The target is a cytidyltransferase-like domain-containing protein from Bacteria candidate phyla.

Target sequence: MIVELKDFSQIRELAIKDKTLVCTSGWYDPIHPGHISYLREASKLADYHVAVVNGDMQAITKKGKPFMPALERAYIVDSFEFVDFVVIYDHPTKYDCCDALEMIKPDIFAKVGDRDVKAKVPEAEVVESNKGQVIYNVGDPKLWSSSNYLEEWFQFRKSQESTL

Starting minibinder: GNIEALEEVKGQLEGLEAELAGGADNAEADRFQAALEALKREAAQIDERGKPTPEAAIVHAAYLVLAVDLHDFQKGIYQARRDNQ

Every structure and binding outcome here is a prediction from a model of the interface, and none is measured.

The first variant makes three substitutions in the binder's third helix: Val68Asn, His71Tyr and Asp72Ser. Val68 rests against the target's Ile11, Ala15 and Phe85, while His71 and Asp72 hydrogen bond to its Asp84 and Tyr48, respectively. Predicted affinity is far lower than for the starting design. The model finds no reliable placement for the binder, perhaps because a polar amide now faces a hydrophobic patch just as two hydrogen-bonding side chains are replaced.

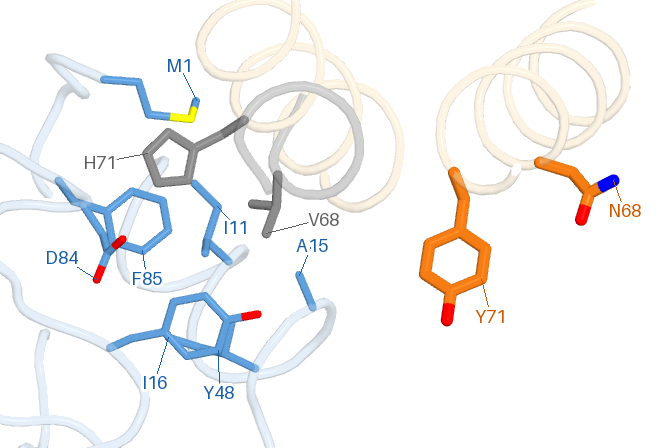
Val68Asn and His71Tyr laid onto the earlier pose, with old side chains gray, new ones orange and target residues, including Ile11, Asp84 and Phe85, blue. Each close-up shows one of several predicted models, with close polar atoms joined by dashes; the description keeps to bonds found in a majority of the models.

Returning to the starting design, the next variant combines Ala61Glu, Ala67Gly and Tyr78Thr. Ala61 grazes the target's Gln10 and Leu14, Ala67 sits against its Met1, and Tyr78 has no lasting partner. Predicted binding is reduced. Glu61 hydrogen bonds to Gln10 and leans on Leu14, but Gly67 only brushes Met1, Thr78 scarcely reaches target Glu81, and Val68 loses target Ile11. Lost packing, along with glycine's tendency to loosen a helix, may outweigh the new bond.

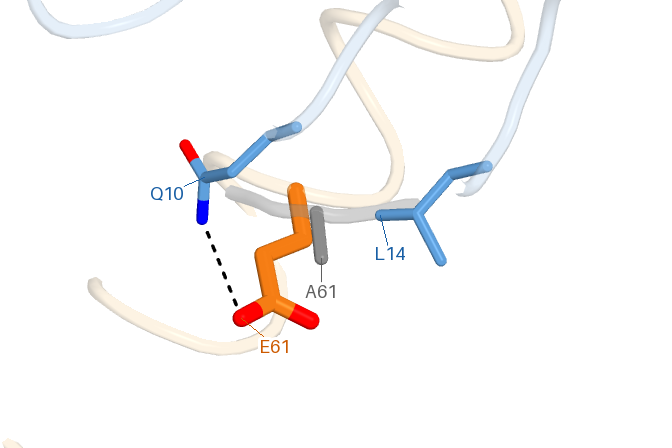
Ala61Glu beside the target's Gln10 and Leu14.

His60Arg, Asp72Ile and Tyr78Leu replace the hydrogen-bond partners of the target's Asp7 and Tyr48, plus the unengaged tyrosine. By the model, this variant is less likely to bind. Arg60 forms a salt bridge with Asp7 but lies near the target's positive Lys6, and Ile72 touches Tyr48 without a hydrogen bond. The binder also shifts: Leu64 leaves target Ile11, and His71 trades its hold on target Asp84 for a bond to that residue's backbone and contact with Met1. Charge repulsion and the missing bond could both contribute.

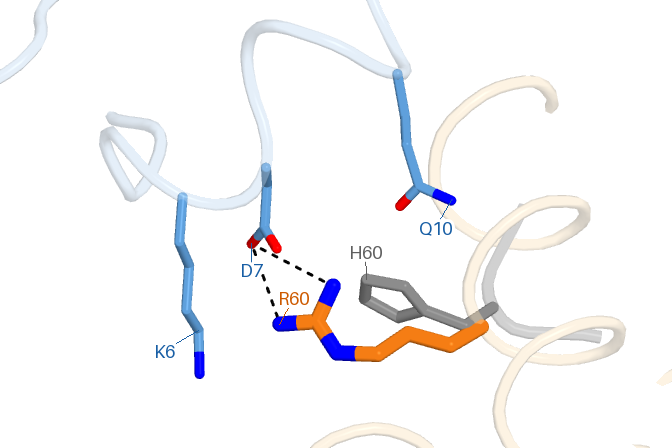
His60Arg with the target's Lys6, Asp7 and Gln10.

Next come Ala67Phe, Val68Leu and Tyr78Arg. The first two enlarge side chains that meet the target's Met1 and its Ile11, Ala15 and Phe85 patch. The set is predicted to weaken binding greatly. No dependable complex emerges, which suggests that this snug part of the interface cannot take both larger groups, hydrophobic though they are.

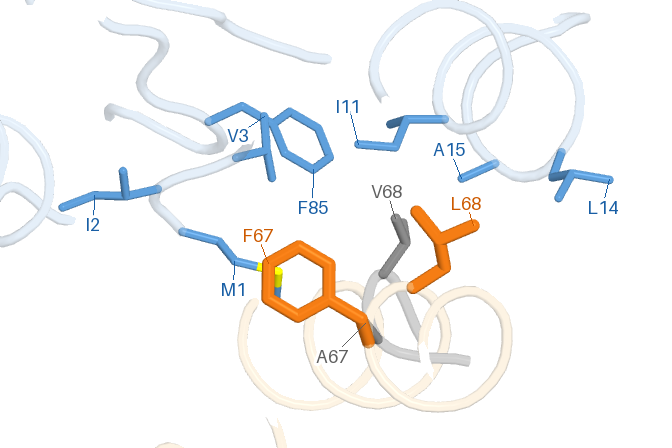
Val68Leu and Ala67Phe among target residues including Met1, Ile11, Ala15 and Phe85.

Leu20Ala in the first helix and Glu55Asp in a loop alter binder residues with no regular target contact, while the accompanying Asp72Asn alters the partner of target Tyr48. Predicted affinity is lower. Asn72 keeps the hydrogen bond but no longer nestles against Tyr48, and Val68 loses target Ile11. The neutral amide may sit differently, or the smaller Ala20 may disturb the binder's own packing.

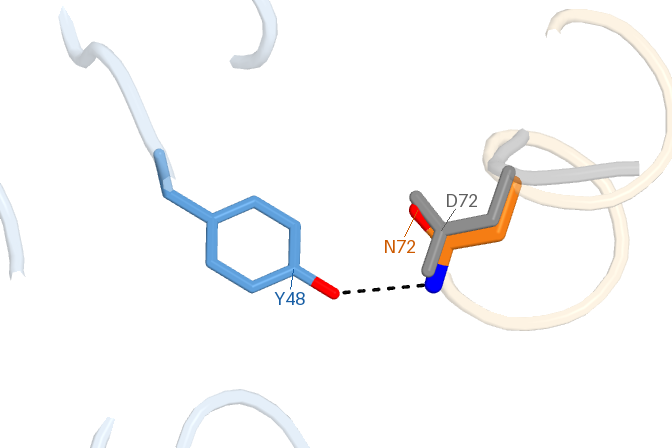
Asp72Asn next to the target's Tyr48.

Another variant carries His60Tyr, Val65Ile and Val68Tyr. On the target, His60 bonds to Asp7, Val65 touches Leu14, and Val68 covers the patch around Ile11. The model makes this design much less likely to bind. Its position is too uncertain to read contacts from, though added bulk at three points along the helix could hinder seating.

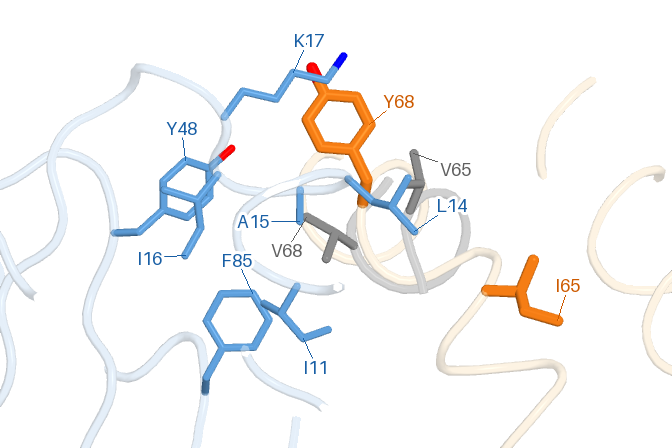
Val68Tyr and Val65Ile near target residues including Ile11, Leu14, Tyr48 and Phe85.

Leu64Met, Lys75Arg and Tyr78Leu are also made on the starting design. Leu64 lies against the target's Asp7, Gln10 and Ile11, Lys75 forms a salt bridge with its Asp84, and Tyr78 is free. Predicted binding is sharply reduced, and the model cannot settle on a bound arrangement. Methionine preserves hydrophobicity and arginine preserves charge, so side-chain shape may matter at one or both sites.

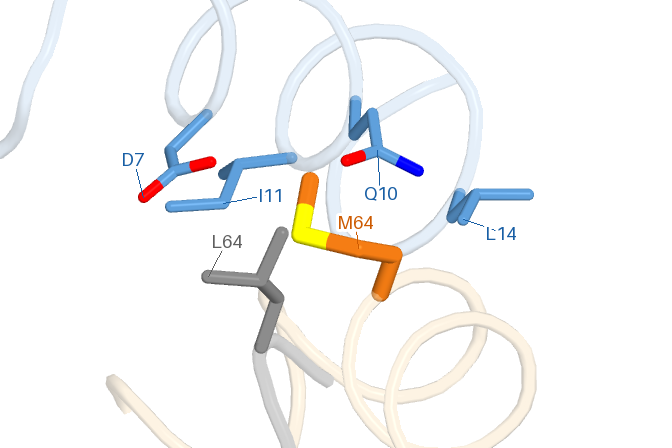
Leu64Met laid onto the earlier pose, with the target's Asp7, Gln10, Ile11 and Leu14.

The following variant joins Arg31Glu, in the second helix, with Ala67Lys and Tyr78Trp. Of the old residues, only Ala67 consistently touches the target, at Met1. These substitutions are predicted to weaken binding. Lys67 still meets Met1, while Glu31 and Trp78 find no partner. Val68 exchanges target Ile11 for Met1, hinting that the long lysine disturbs its neighbor's fit.

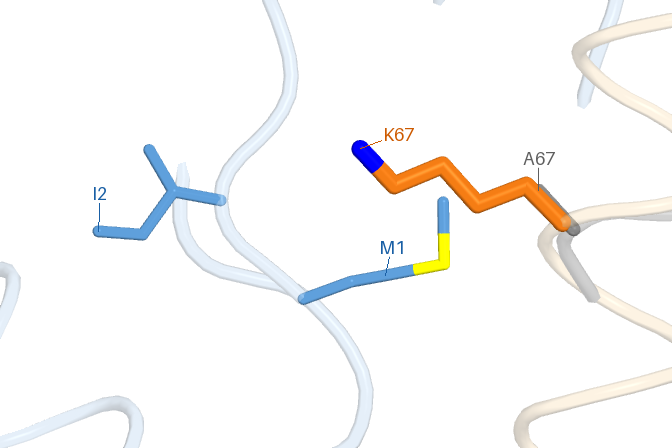
Ala67Lys with the target's Met1 and Ile2.

Ala61Lys, Val65Leu and Val68Phe enlarge two residues beside target Leu14 and the valine on the hydrophobic patch. Predicted affinity comes out lower. Lys61 and Leu65 both contact Leu14, and Phe68 keeps the valine's partners while reaching the target's Ile16 and Tyr48. His60 also settles against target Asp7, and Lys75 bonds to the backbone of target Asp47. However, Asp72 loses its packing with Tyr48, possibly crowded by the new ring. A wider set of contacts need not mean a better fit.

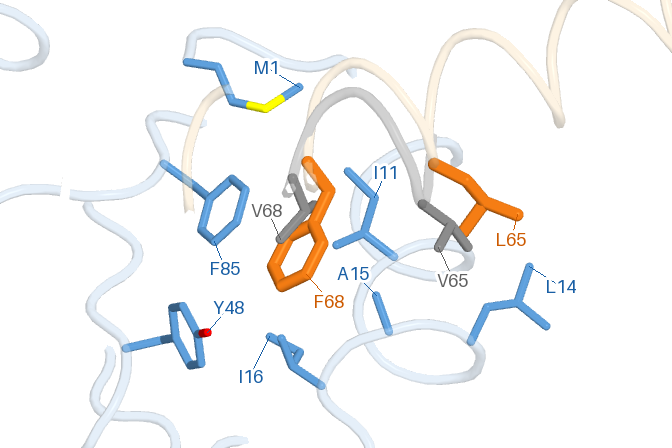
Val68Phe and Val65Leu facing target residues including Leu14, Ile16, Tyr48 and Phe85.

In the variant with Ala61Met, Lys75Asn and Arg82Asn, the old alanine skims the target's Gln10 and Leu14, the lysine pairs with its Asp84, and the arginine has no stable contact. Binding becomes far less likely, by the model. There is no trustworthy structure to inspect, but neutral Asn75 cannot form the salt bridge, which is a plausible cost.

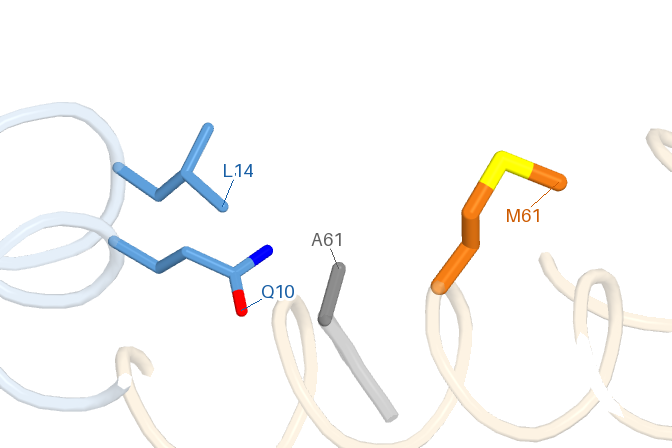
Ala61Met laid onto the earlier pose, beside the target's Gln10 and Leu14.

The starting design, still the best design so far, next receives Glu8Arg in the first helix, Glu55Asp in the loop and Tyr78Arg in the third helix. None of the old residues holds on to the target. Predicted affinity is higher. The new residues make no persistent contact either, and His60 loses its hydrogen bond to target Asp7, so these contacts do not explain the gain. Binder Arg82 does pair with target Glu81 in this design, and added positive charge may suit that acidic region. All three substitutions are carried forward.

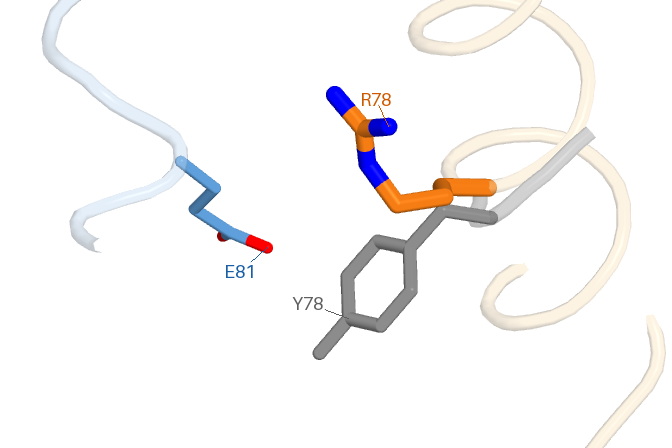
Tyr78Arg and the target's Glu81.

On this new background, Val68Lys, His71Glu and Arg82Lys replace the residues that meet the target's hydrophobic patch, Asp84 and Glu81, respectively. Predicted binding is greatly reduced relative to the best design so far. The binder has no convincing placement, probably because Lys68 brings a charge to a nonpolar surface and Glu71 sets one acid against another.

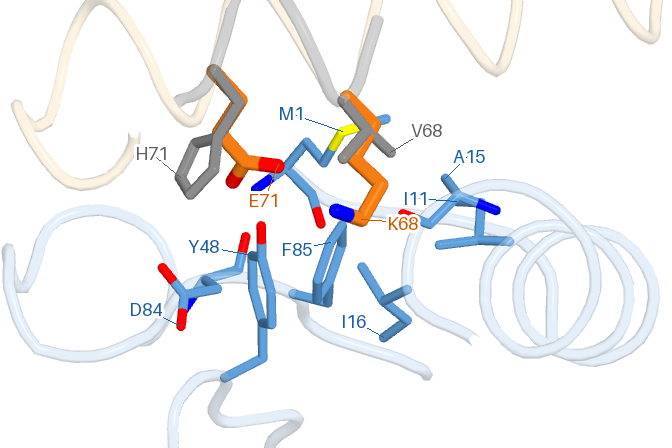
Val68Lys and His71Glu laid onto the earlier pose, near target residues including Ile11, Asp84 and Phe85.

Leu64Arg, His71Arg and Arg82Val are tried on the same background. Leu64 fits against the target's Asp7, Gln10 and Ile11, His71 bonds to its Asp84, and Arg82 pairs with its Glu81. Predicted affinity is much lower, with the complex left unresolved. Although each new arginine has an acid nearby, these long side chains may not fit where leucine and histidine do, and valine cannot keep the salt bridge.

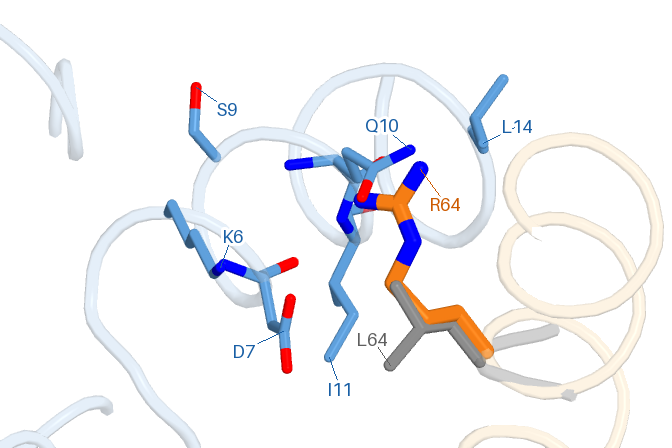
Leu64Arg laid onto the earlier pose, among target residues including Asp7, Gln10 and Ile11.

Gln12Arg in the binder's first helix comes with Arg31Glu and Asp47Asn in its second, all at positions without a sustained target contact. The combination is predicted to strengthen binding greatly. The new residues do not engage the target, yet the third helix gains contacts: His60 recovers its bond to target Asp7, Val65 presses on target Leu14, and Arg78 lies against target Glu81. The effect seems indirect, perhaps arising from charge distribution or the way the helices sit together, and no single substitution can be credited. This becomes the best design so far.

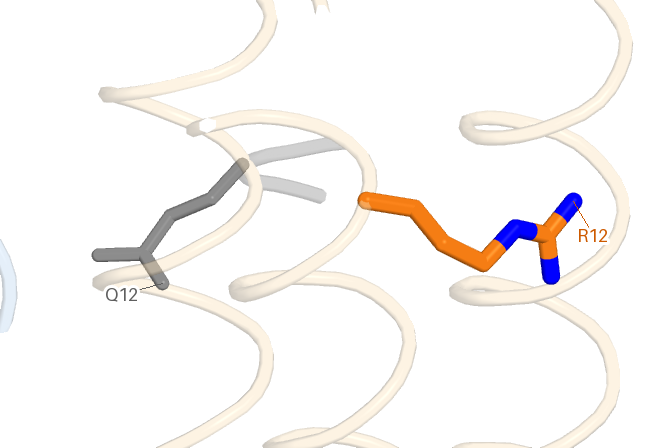
Gln12Arg with the old binder laid onto the new pose and no target residue near enough to draw.

From that design, Lys75Gln, Arg78Glu and Arg82Met change three positive residues, the lysine salt-bridged to target Asp84 and both arginines to target Glu81. The variant is far less likely to bind, by the model. Gln75 bonds to the backbone of Glu81, Glu78 puts a negative charge beside that acid, Met82 finds no partner, and Val68 loses target Ile11. Replacing attraction with repulsion is the likely explanation.

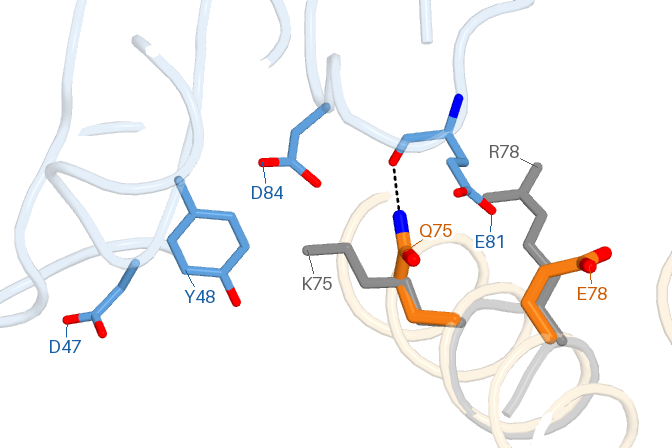
Lys75Gln and Arg78Glu with the target's Asp47, Tyr48, Glu81 and Asp84.

The best design overall carries Glu8Arg, Gln12Arg, Arg31Glu, Asp47Asn, Glu55Asp and Tyr78Arg. Its predicted affinity is far higher than that of the starting design, and its interface is modeled with confidence.

Final sequence: GNIEALERVKGRLEGLEAELAGGADNAEADEFQAALEALKREAAQINERGKPTPDAAIVHAAYLVLAVDLHDFQKGIRQARRDNQ

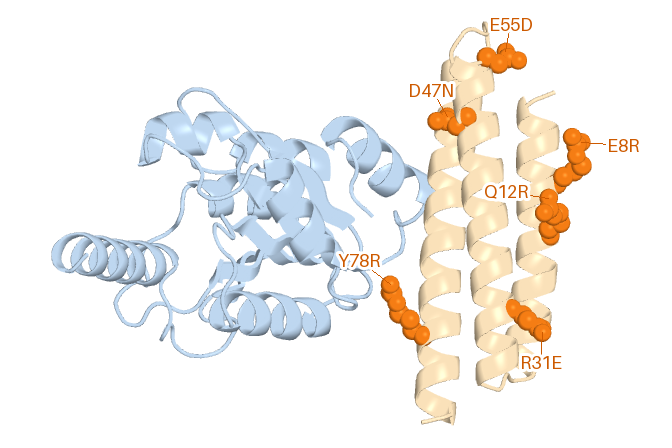
The whole final complex, with the target pale blue, the binder pale orange and side chains that differ from the start as orange spheres.

For this target, the predictions favor a binder whose third helix presents a compact hydrophobic center: Leu64 against the target's Asp7, Gln10 and Ile11, Val65 against its Leu14, Ala67 against its Met1, and Val68 against its Ile11, Ala15 and Phe85. Around that center, they favor hydrogen bonds from His60, His71 and Asp72 to the target's Asp7, Asp84 and Tyr48, respectively. Toward the end of the helix they favor positive side chains, with Lys75 meeting target Asp84 and both Arg78 and Arg82 meeting target Glu81.

The predictions disfavor variants that add bulk or polarity to the center, pull Val68 away from target Ile11, remove the salt bridges or bring like charges together. Because substitutions are always tested in groups, these preferences for individual positions remain inferences. Both predicted gains leave the central residues intact and change positions that had no firm contact with the target, so the rest of the binder's surface is worth exploring too.